# Minibinder design against a lactoylglutathione lyase family enzyme

The target is a catechol 2,3-dioxygenase-like lactoylglutathione lyase family enzyme from Sphingomonadales.

Target sequence: MIRGFHHVAVSTPDLERFVDHYERWFGFVRVADGGWEADNERIGRMVQLPGSSARYAMIRLGSFYMEVFQYLDPVGTRFERRMCDPGLIHICLYVDDAWAEYERLSALGMAFHCPPGGSGTLLATYGRDCDGNVVELLQVIAEDNPFPFQDKGAPAAPDAAQAAPSSLK

Starting binder sequence: SQAELDKIQAEGIRTVHKTVEKASKKQKGSQFSVMLESPNILLVRVDYLGNTFLKRVQRENWGDEEYLEELYKEIKEFYEEAERKQ

Structure prediction before any mutation:
Amino acid sequence: MIRGFHHVAVSTPDLERFVDHYERWFGFVRVADGGWEADNERIGRMVQLPGSSARYAMIRLGSFYMEVFQYLDPVGTRFERRMCDPGLIHICLYVDDAWAEYERLSALGMAFHCPPGGSGTLLATYGRDCDGNVVELLQVIAEDNPFPFQDKGAPAAPDAAQAAPSSLK
Amino acid sequence: SQAELDKIQAEGIRTVHKTVEKASKKQKGSQFSVMLESPNILLVRVDYLGNTFLKRVQRENWGDEEYLEELYKEIKEFYEEAERKQ
Repeated sequence: MIRGFHHVAVSTPDLERFVDHYERWFGFVRVADGGWEADNERIGRMVQLPGSSARYAMIRLGSFYMEVFQYLDPVGTRFERRMCDPGLIHICLYVDDAWAEYERLSALGMAFHCPPGGSGTLLATYGRDCDGNVVELLQVIAEDNPFPFQDKGAPAAPDAAQAAPSSLK
Repeated sequence: SQAELDKIQAEGIRTVHKTVEKASKKQKGSQFSVMLESPNILLVRVDYLGNTFLKRVQRENWGDEEYLEELYKEIKEFYEEAERKQ
């Protein structure tokens, strides 16, 4: 039985830079580091990259985890990510004040597509992280919002989280 | 404060992991990790050639150069012993 959403993973050309930015910009905390060396047959089969080597971190914000990988071999290819290109296109961070976070993050150097905007029940905006990934900031304003944030161990919610499991399981 | 604890834990992970990574970087097929097991304990794990090394590192040792040098030596010995079992 699927029990909930645990994490998303990203690949980055620079693990320490990515984790540092997510710590400073968004308040993520590092909870694990790891890696593997070339010719780990189990991992190579699991990720379908025989002979690969990588380093990774698990970072957490509240009840949510993100895995961050830097492949040392093969080295991935960076390309511009448009929101119309197929794939996982953004993550969304819940905020208590979208304008305050927009101003704070802009001052730290985060580029935004536009200022916060909305329809009176929420405010949202899209920005780009240090690798050009799209990050949404979302403030829920109205009590009747159709997508309320569920916090802290909601057992059936997609937000349920578990302590830093290896992404290689 | 929680902010101070988060910072100490993140730096502890980074520092201990650098030691584990340095000991592991030429050991083809190894997998290694350092993770928070509890607020004051890091769990070091190394898997190599079907063998597992586990060590719990208390918070007071996360930045202790002498402790970390011993950890490095313990992991190198683990790798050598695993090779001998082949």

All structures and outcomes here are computed predictions, and none has been checked by experiment.

## Where the binder's first helix meets the loop

Problem: I need a binder at least as good as the starting design. Does histidine in place of Gln27 clear that bar?

Solution: No, it is predicted to fall far short. Binder Gln27, in the loop, only grazes target Glu37, yet the variant cannot be placed reliably on the target. So light a contact does not explain the loss.

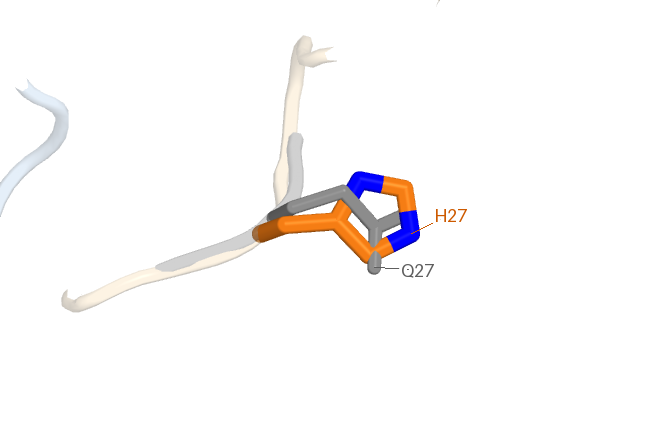
Histidine (orange) in place of Gln27 (gray), overlaid on the earlier pose, with no target residue (otherwise blue) near enough to draw. These views use one predicted model apiece and draw its polar contacts as dashes; a bond that most other predictions lack is treated as absent in the text.

Problem: How does proline in place of Ser24 stack up against the starting design?

Solution: Behind it in predicted binding. Binder Ser24 sits in the helix and just brushes target Glu37, while the variant has no dependable bound model. Proline lacks the backbone NH used in helical hydrogen bonds and may distort the helix end.

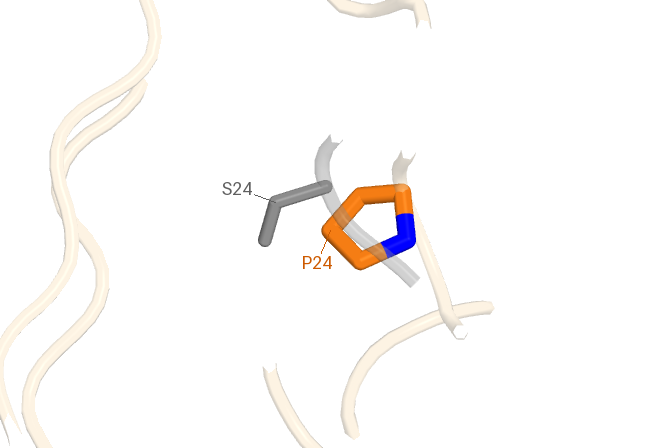
Proline in place of Ser24, with no target residue near enough to draw.

## The binder's first strand

Problem: Will the target be bound less tightly with tyrosine in place of Leu36?

Solution: Yes, much less tightly, by prediction. Binder Leu36 rests against target Val31, and their backbones hydrogen-bond. With tyrosine, no convincing complex emerges, perhaps because the rigid ring crowds the paired strands.

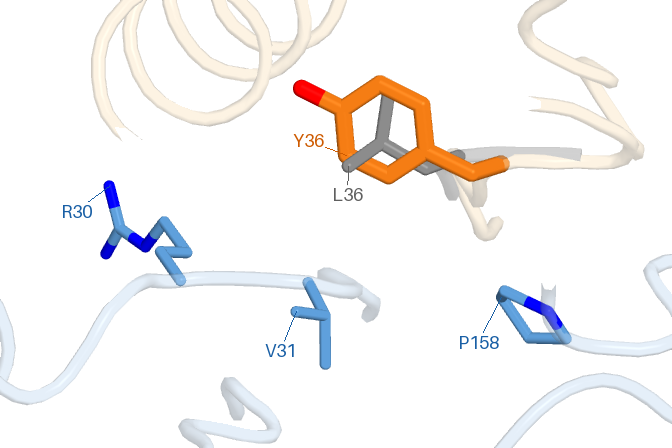
Tyrosine in place of Leu36, with target Arg30, Val31 and Pro158.

Problem: Is tyrosine in place of Met35 better, worse or the same for binding?

Solution: Far worse in the prediction, so the starting design stays. Binder Met35 lies against target Ala32, whereas the variant's placement is uncertain. A flexible side chain probably fits here more easily than a bulky ring.

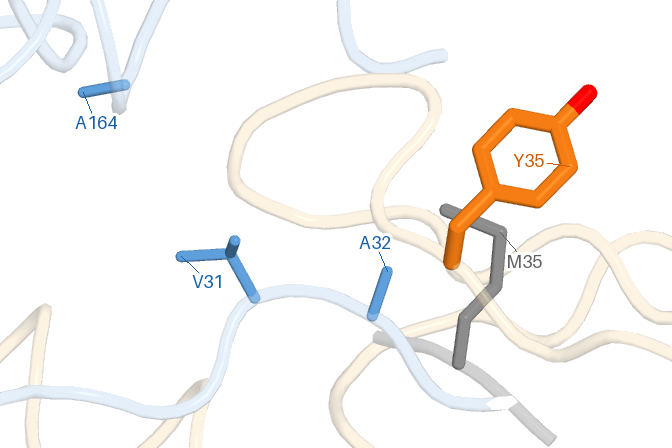
Tyrosine in place of Met35, with target Val31, Ala32 and Ala164.

## The helix facing target Arg55

Problem: Is aspartate in place of Glu21 affinity-enhancing, affinity-reducing or affinity-neutral?

Solution: It is predicted to enhance affinity and is carried forward. Both acids lie against target Arg55 and form a salt bridge with it, so the shorter one may simply fit better. The gain comes despite like charges drawing close: binder Asp21 to target Glu37, and binder Lys25 to target Arg55.

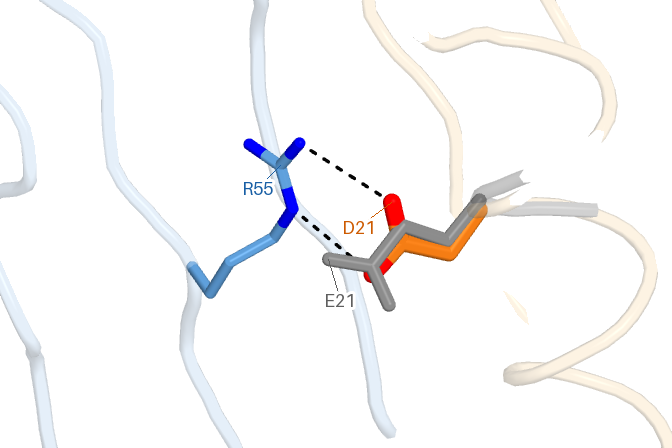
Aspartate in place of Glu21, with target Arg55.

Problem: Tighter or looser binding with phenylalanine in place of His17?

Solution: Much tighter, as modelled, making this the best design so far. Binder His17 covers target Asp33 and Gly34. Phenylalanine keeps those contacts and reaches target Arg55, while binder Phe32 gains contact with target Trp36. The larger, nonpolar ring plausibly fills the space over the glycine, which has no side chain.

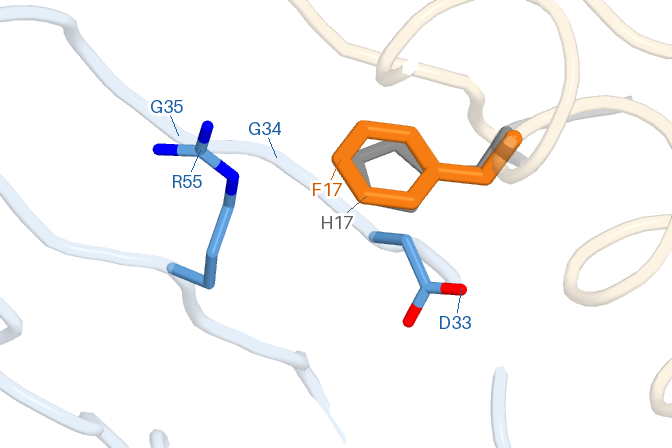
Phenylalanine in place of His17, with target Asp33, Gly34, Gly35 and Arg55.

## The binder's loop and strand ends

Problem: Does a variant with tyrosine in place of Gln27 and phenylalanine in place of binder Glu37 at least equal the best design so far?

Solution: Yes, it roughly matches it in predicted binding, but is not kept. Binder Tyr27 grazes target Glu37, as glutamine does. The binder's own Glu37, on the strand, skims target Ala157 and Pro158, whereas phenylalanine finds no lasting partner. Binder Lys26 also loses its backbone hydrogen bond to target Glu37, with no evident net cost.

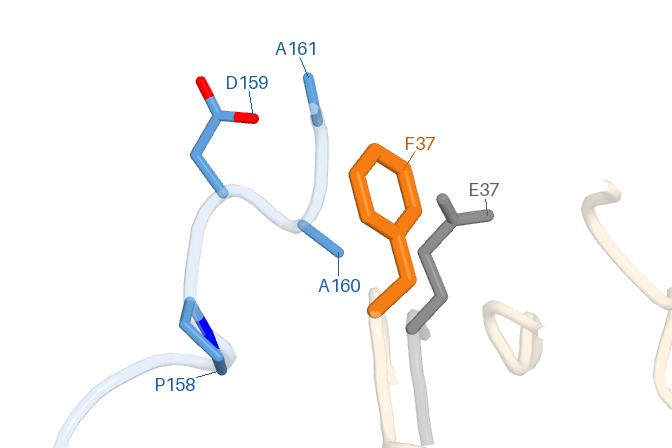
Phenylalanine in place of binder Glu37, with target Pro158, Asp159, Ala160 and Ala161.

Problem: How does leucine in place of Ser30, with alanine in place of Gln31, compare with the best design so far?

Solution: Far behind it in predicted binding. Binder Leu30 keeps serine's backbone hydrogen bond with target Glu37 and adds packing there. Binder Gln31 hydrogen-bonds to target Arg42 and leans on target Ile43, but alanine makes only glancing contacts. Binder Lys26 loses its bond to target Glu37, and binder Lys25 no longer sits near target Arg55. Losing glutamine's reach is a plausible cause, though neither mutation is tested alone.

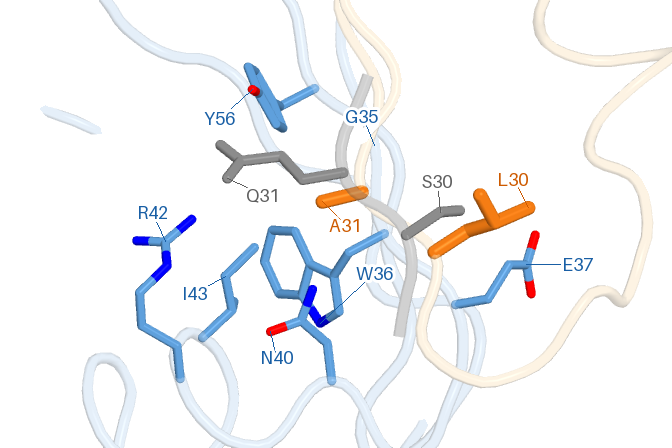
Leucine in place of Ser30 and alanine in place of Gln31, with target residues including Glu37, Arg42 and Ile43.

## Across the helix, loop and strand

Problem: Will the target be held less tightly with lysine in place of Arg14 and glycine in place of Lys26?

Solution: No, it is predicted to be held more tightly, and both mutations are carried forward. On the helix, binder Arg14 forms salt bridges with target Glu16 and Glu23 but sits near the positive target Arg30. Lysine gives up the bridges and settles against that arginine. In the loop, binder Gly26 retains the backbone hydrogen bond to target Glu37. Reduced repulsion or an easier loop turn could help, but their effects cannot be separated.

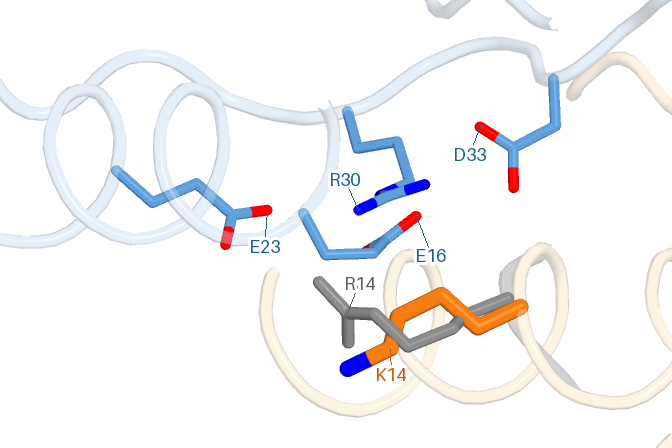
Lysine in place of Arg14, with target Glu16, Glu23, Arg30 and Asp33.

Problem: Is asparagine in place of Asp6, with glutamate in place of Gln31, better, worse or the same?

Solution: About the same in predicted binding, and neither is kept. Binder position 6, in the helix, touches target Val29 either way. Binder Glu31 swaps the hydrogen bond to target Arg42 for a salt bridge and still meets target Ile43. A long polar side chain seems to suit this spot, whether neutral or acidic.

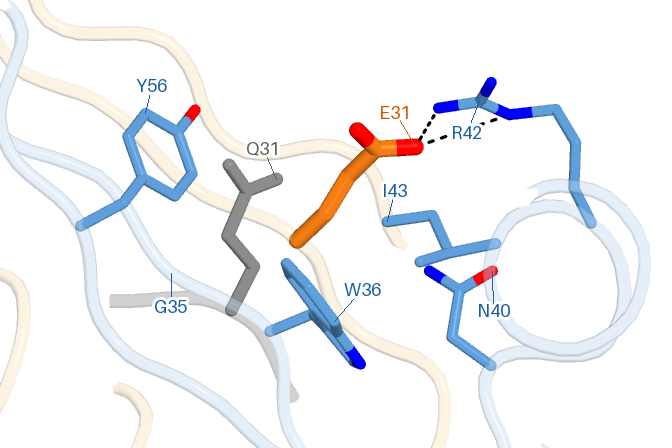
Glutamate in place of Gln31, with target residues including Asn40, Arg42 and Ile43.

Problem: Do arginine in place of Lys14 and tyrosine in place of Phe32 together enhance affinity, reduce it or leave it unchanged?

Solution: Computed affinity is about unchanged, and neither is kept. Binder Arg14 trades packing against target Arg30 for a salt bridge to target Glu16, with like charges close again. Binder Phe32 nestles among target Gly35, Trp36, Glu37 and Arg55. Tyrosine keeps the packing and backbone bond at Gly35, loses Trp36, and hydrogen-bonds to the other two instead. Gains and losses may cancel.

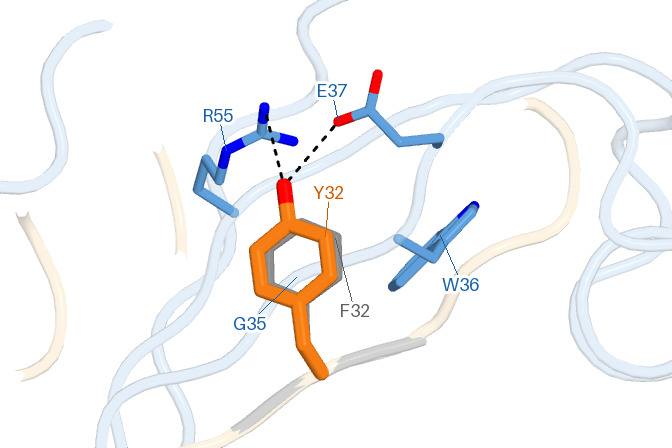
Tyrosine in place of Phe32, with target Gly35, Trp36, Glu37 and Arg55.

Problem: Tighter or looser binding with methionine in place of Lys14?

Solution: Neither, really, in the prediction, so lysine stays. Both side chains lie against target Arg30, suggesting that a long, flexible chain serves here with or without a charge.

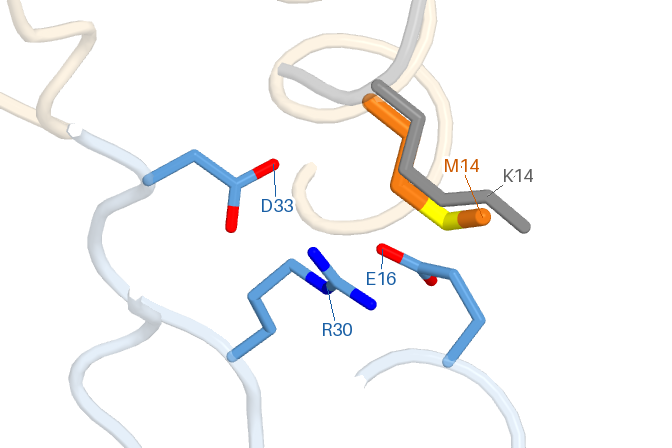
Methionine in place of Lys14, with target Glu16, Arg30 and Asp33.

Problem: Does glycine in place of Ala10, with methionine in place of Leu36, meet the bar set by the best design so far?

Solution: Yes, it is predicted to roughly match it, though neither is kept. Binder Ala10, in the helix, skims target Glu23 and Arg30, and glycine skims only the latter. Binder Met36 preserves leucine's backbone bond with target Val31. Its flexible chain may fit where tyrosine's ring does not.

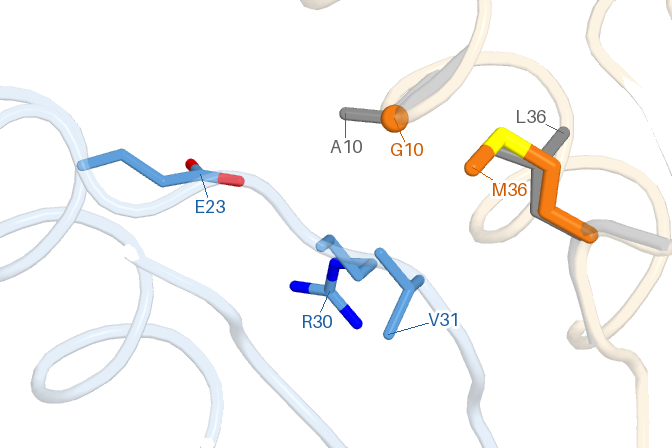
Glycine in place of Ala10 and methionine in place of Leu36, with target Glu23, Arg30 and Val31.

Problem: How does tyrosine in place of Val34 stack up against the best design so far?

Solution: Far behind it in modelled binding. Binder Val34 pairs its backbone with target Asp33, while the variant yields no trustworthy bound structure. As at binder positions 35 and 36, a large ring may disrupt strand pairing.

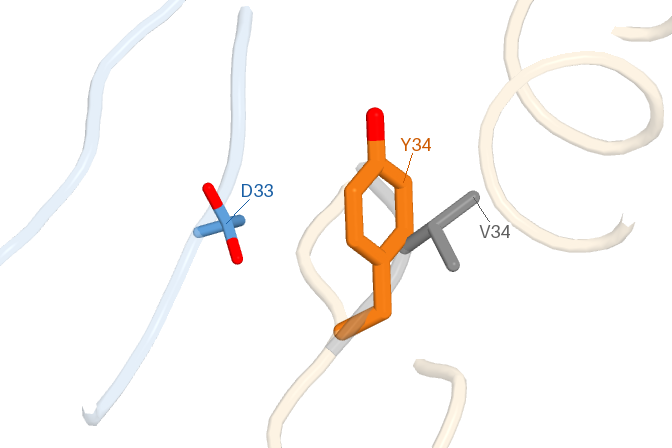
Tyrosine in place of Val34, with target Asp33.

Problem: Will binding weaken with arginine in place of Lys14 and tyrosine in place of Ser30?

Solution: Yes, it is predicted to weaken greatly. Binder Lys14 rests on target Arg30, and binder Ser30 pairs its backbone with target Glu37, but the variant cannot be positioned with confidence. Arginine is tolerated at position 14 in other variants, so suspicion falls on tyrosine, although it is not tested alone.

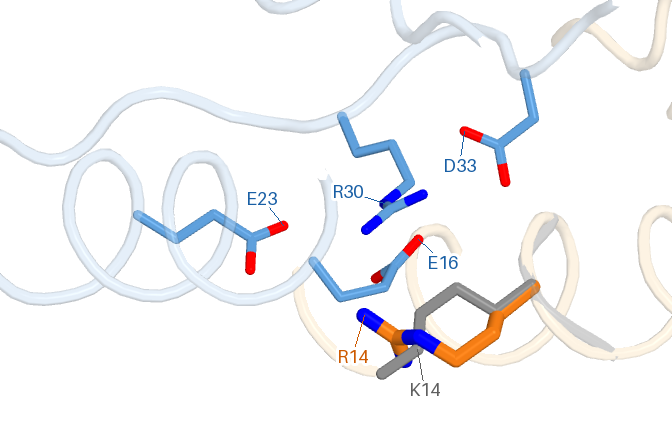
Arginine in place of Lys14, overlaid on the earlier pose, with target Glu16, Glu23, Arg30 and Asp33.

## The whole interface

The best design overall carries Lys14, Phe17, Asp21 and Gly26. Its interface is confidently modelled, and its predicted binding is far better than the starting design's.

Final binder sequence: SQAELDKIQAEGIKTVFKTVDKASKGQKGSQFSVMLESPNILLVRVDYLGNTFLKRVQRENWGDEEYLEELYKEIKEFYEEAERKQ

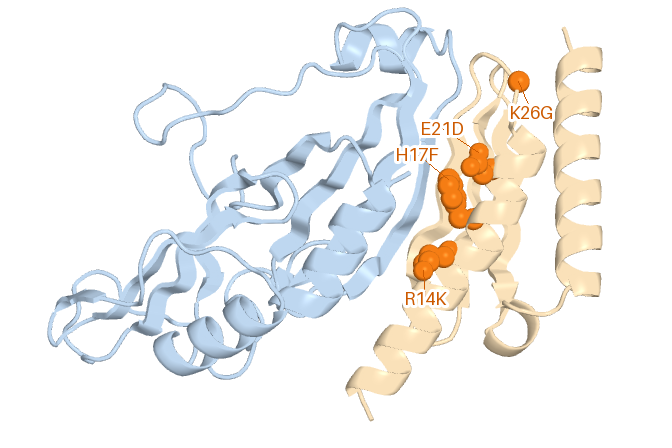
The final complex, with the target pale blue, the binder pale orange and side chains that differ from the start as orange spheres.

The predictions favor a binder that pairs with the target's strand: the backbones of binder Phe32, Val34 and Leu36 bond to target Gly35, Asp33 and Val31, respectively. Binder Gly26, Gly29 and Ser30 extend the hydrogen bonding to target Glu37, Ala38 and Asn40. Binder position 31 suits a long polar side chain reaching target Arg42, and position 32 accommodates an aromatic ring.

On the binder's helix, Ile13 lies across target residues 30 to 33. The models prefer phenylalanine at 17, over target Gly34, and aspartate at 21, beside target Arg55, while lysine or methionine serves at 14. They disfavor tyrosine at binder positions 34 to 36, proline at 24 and histidine at 27. Bulk at 30 and alanine at 31 also look risky, though that evidence comes only from paired mutations.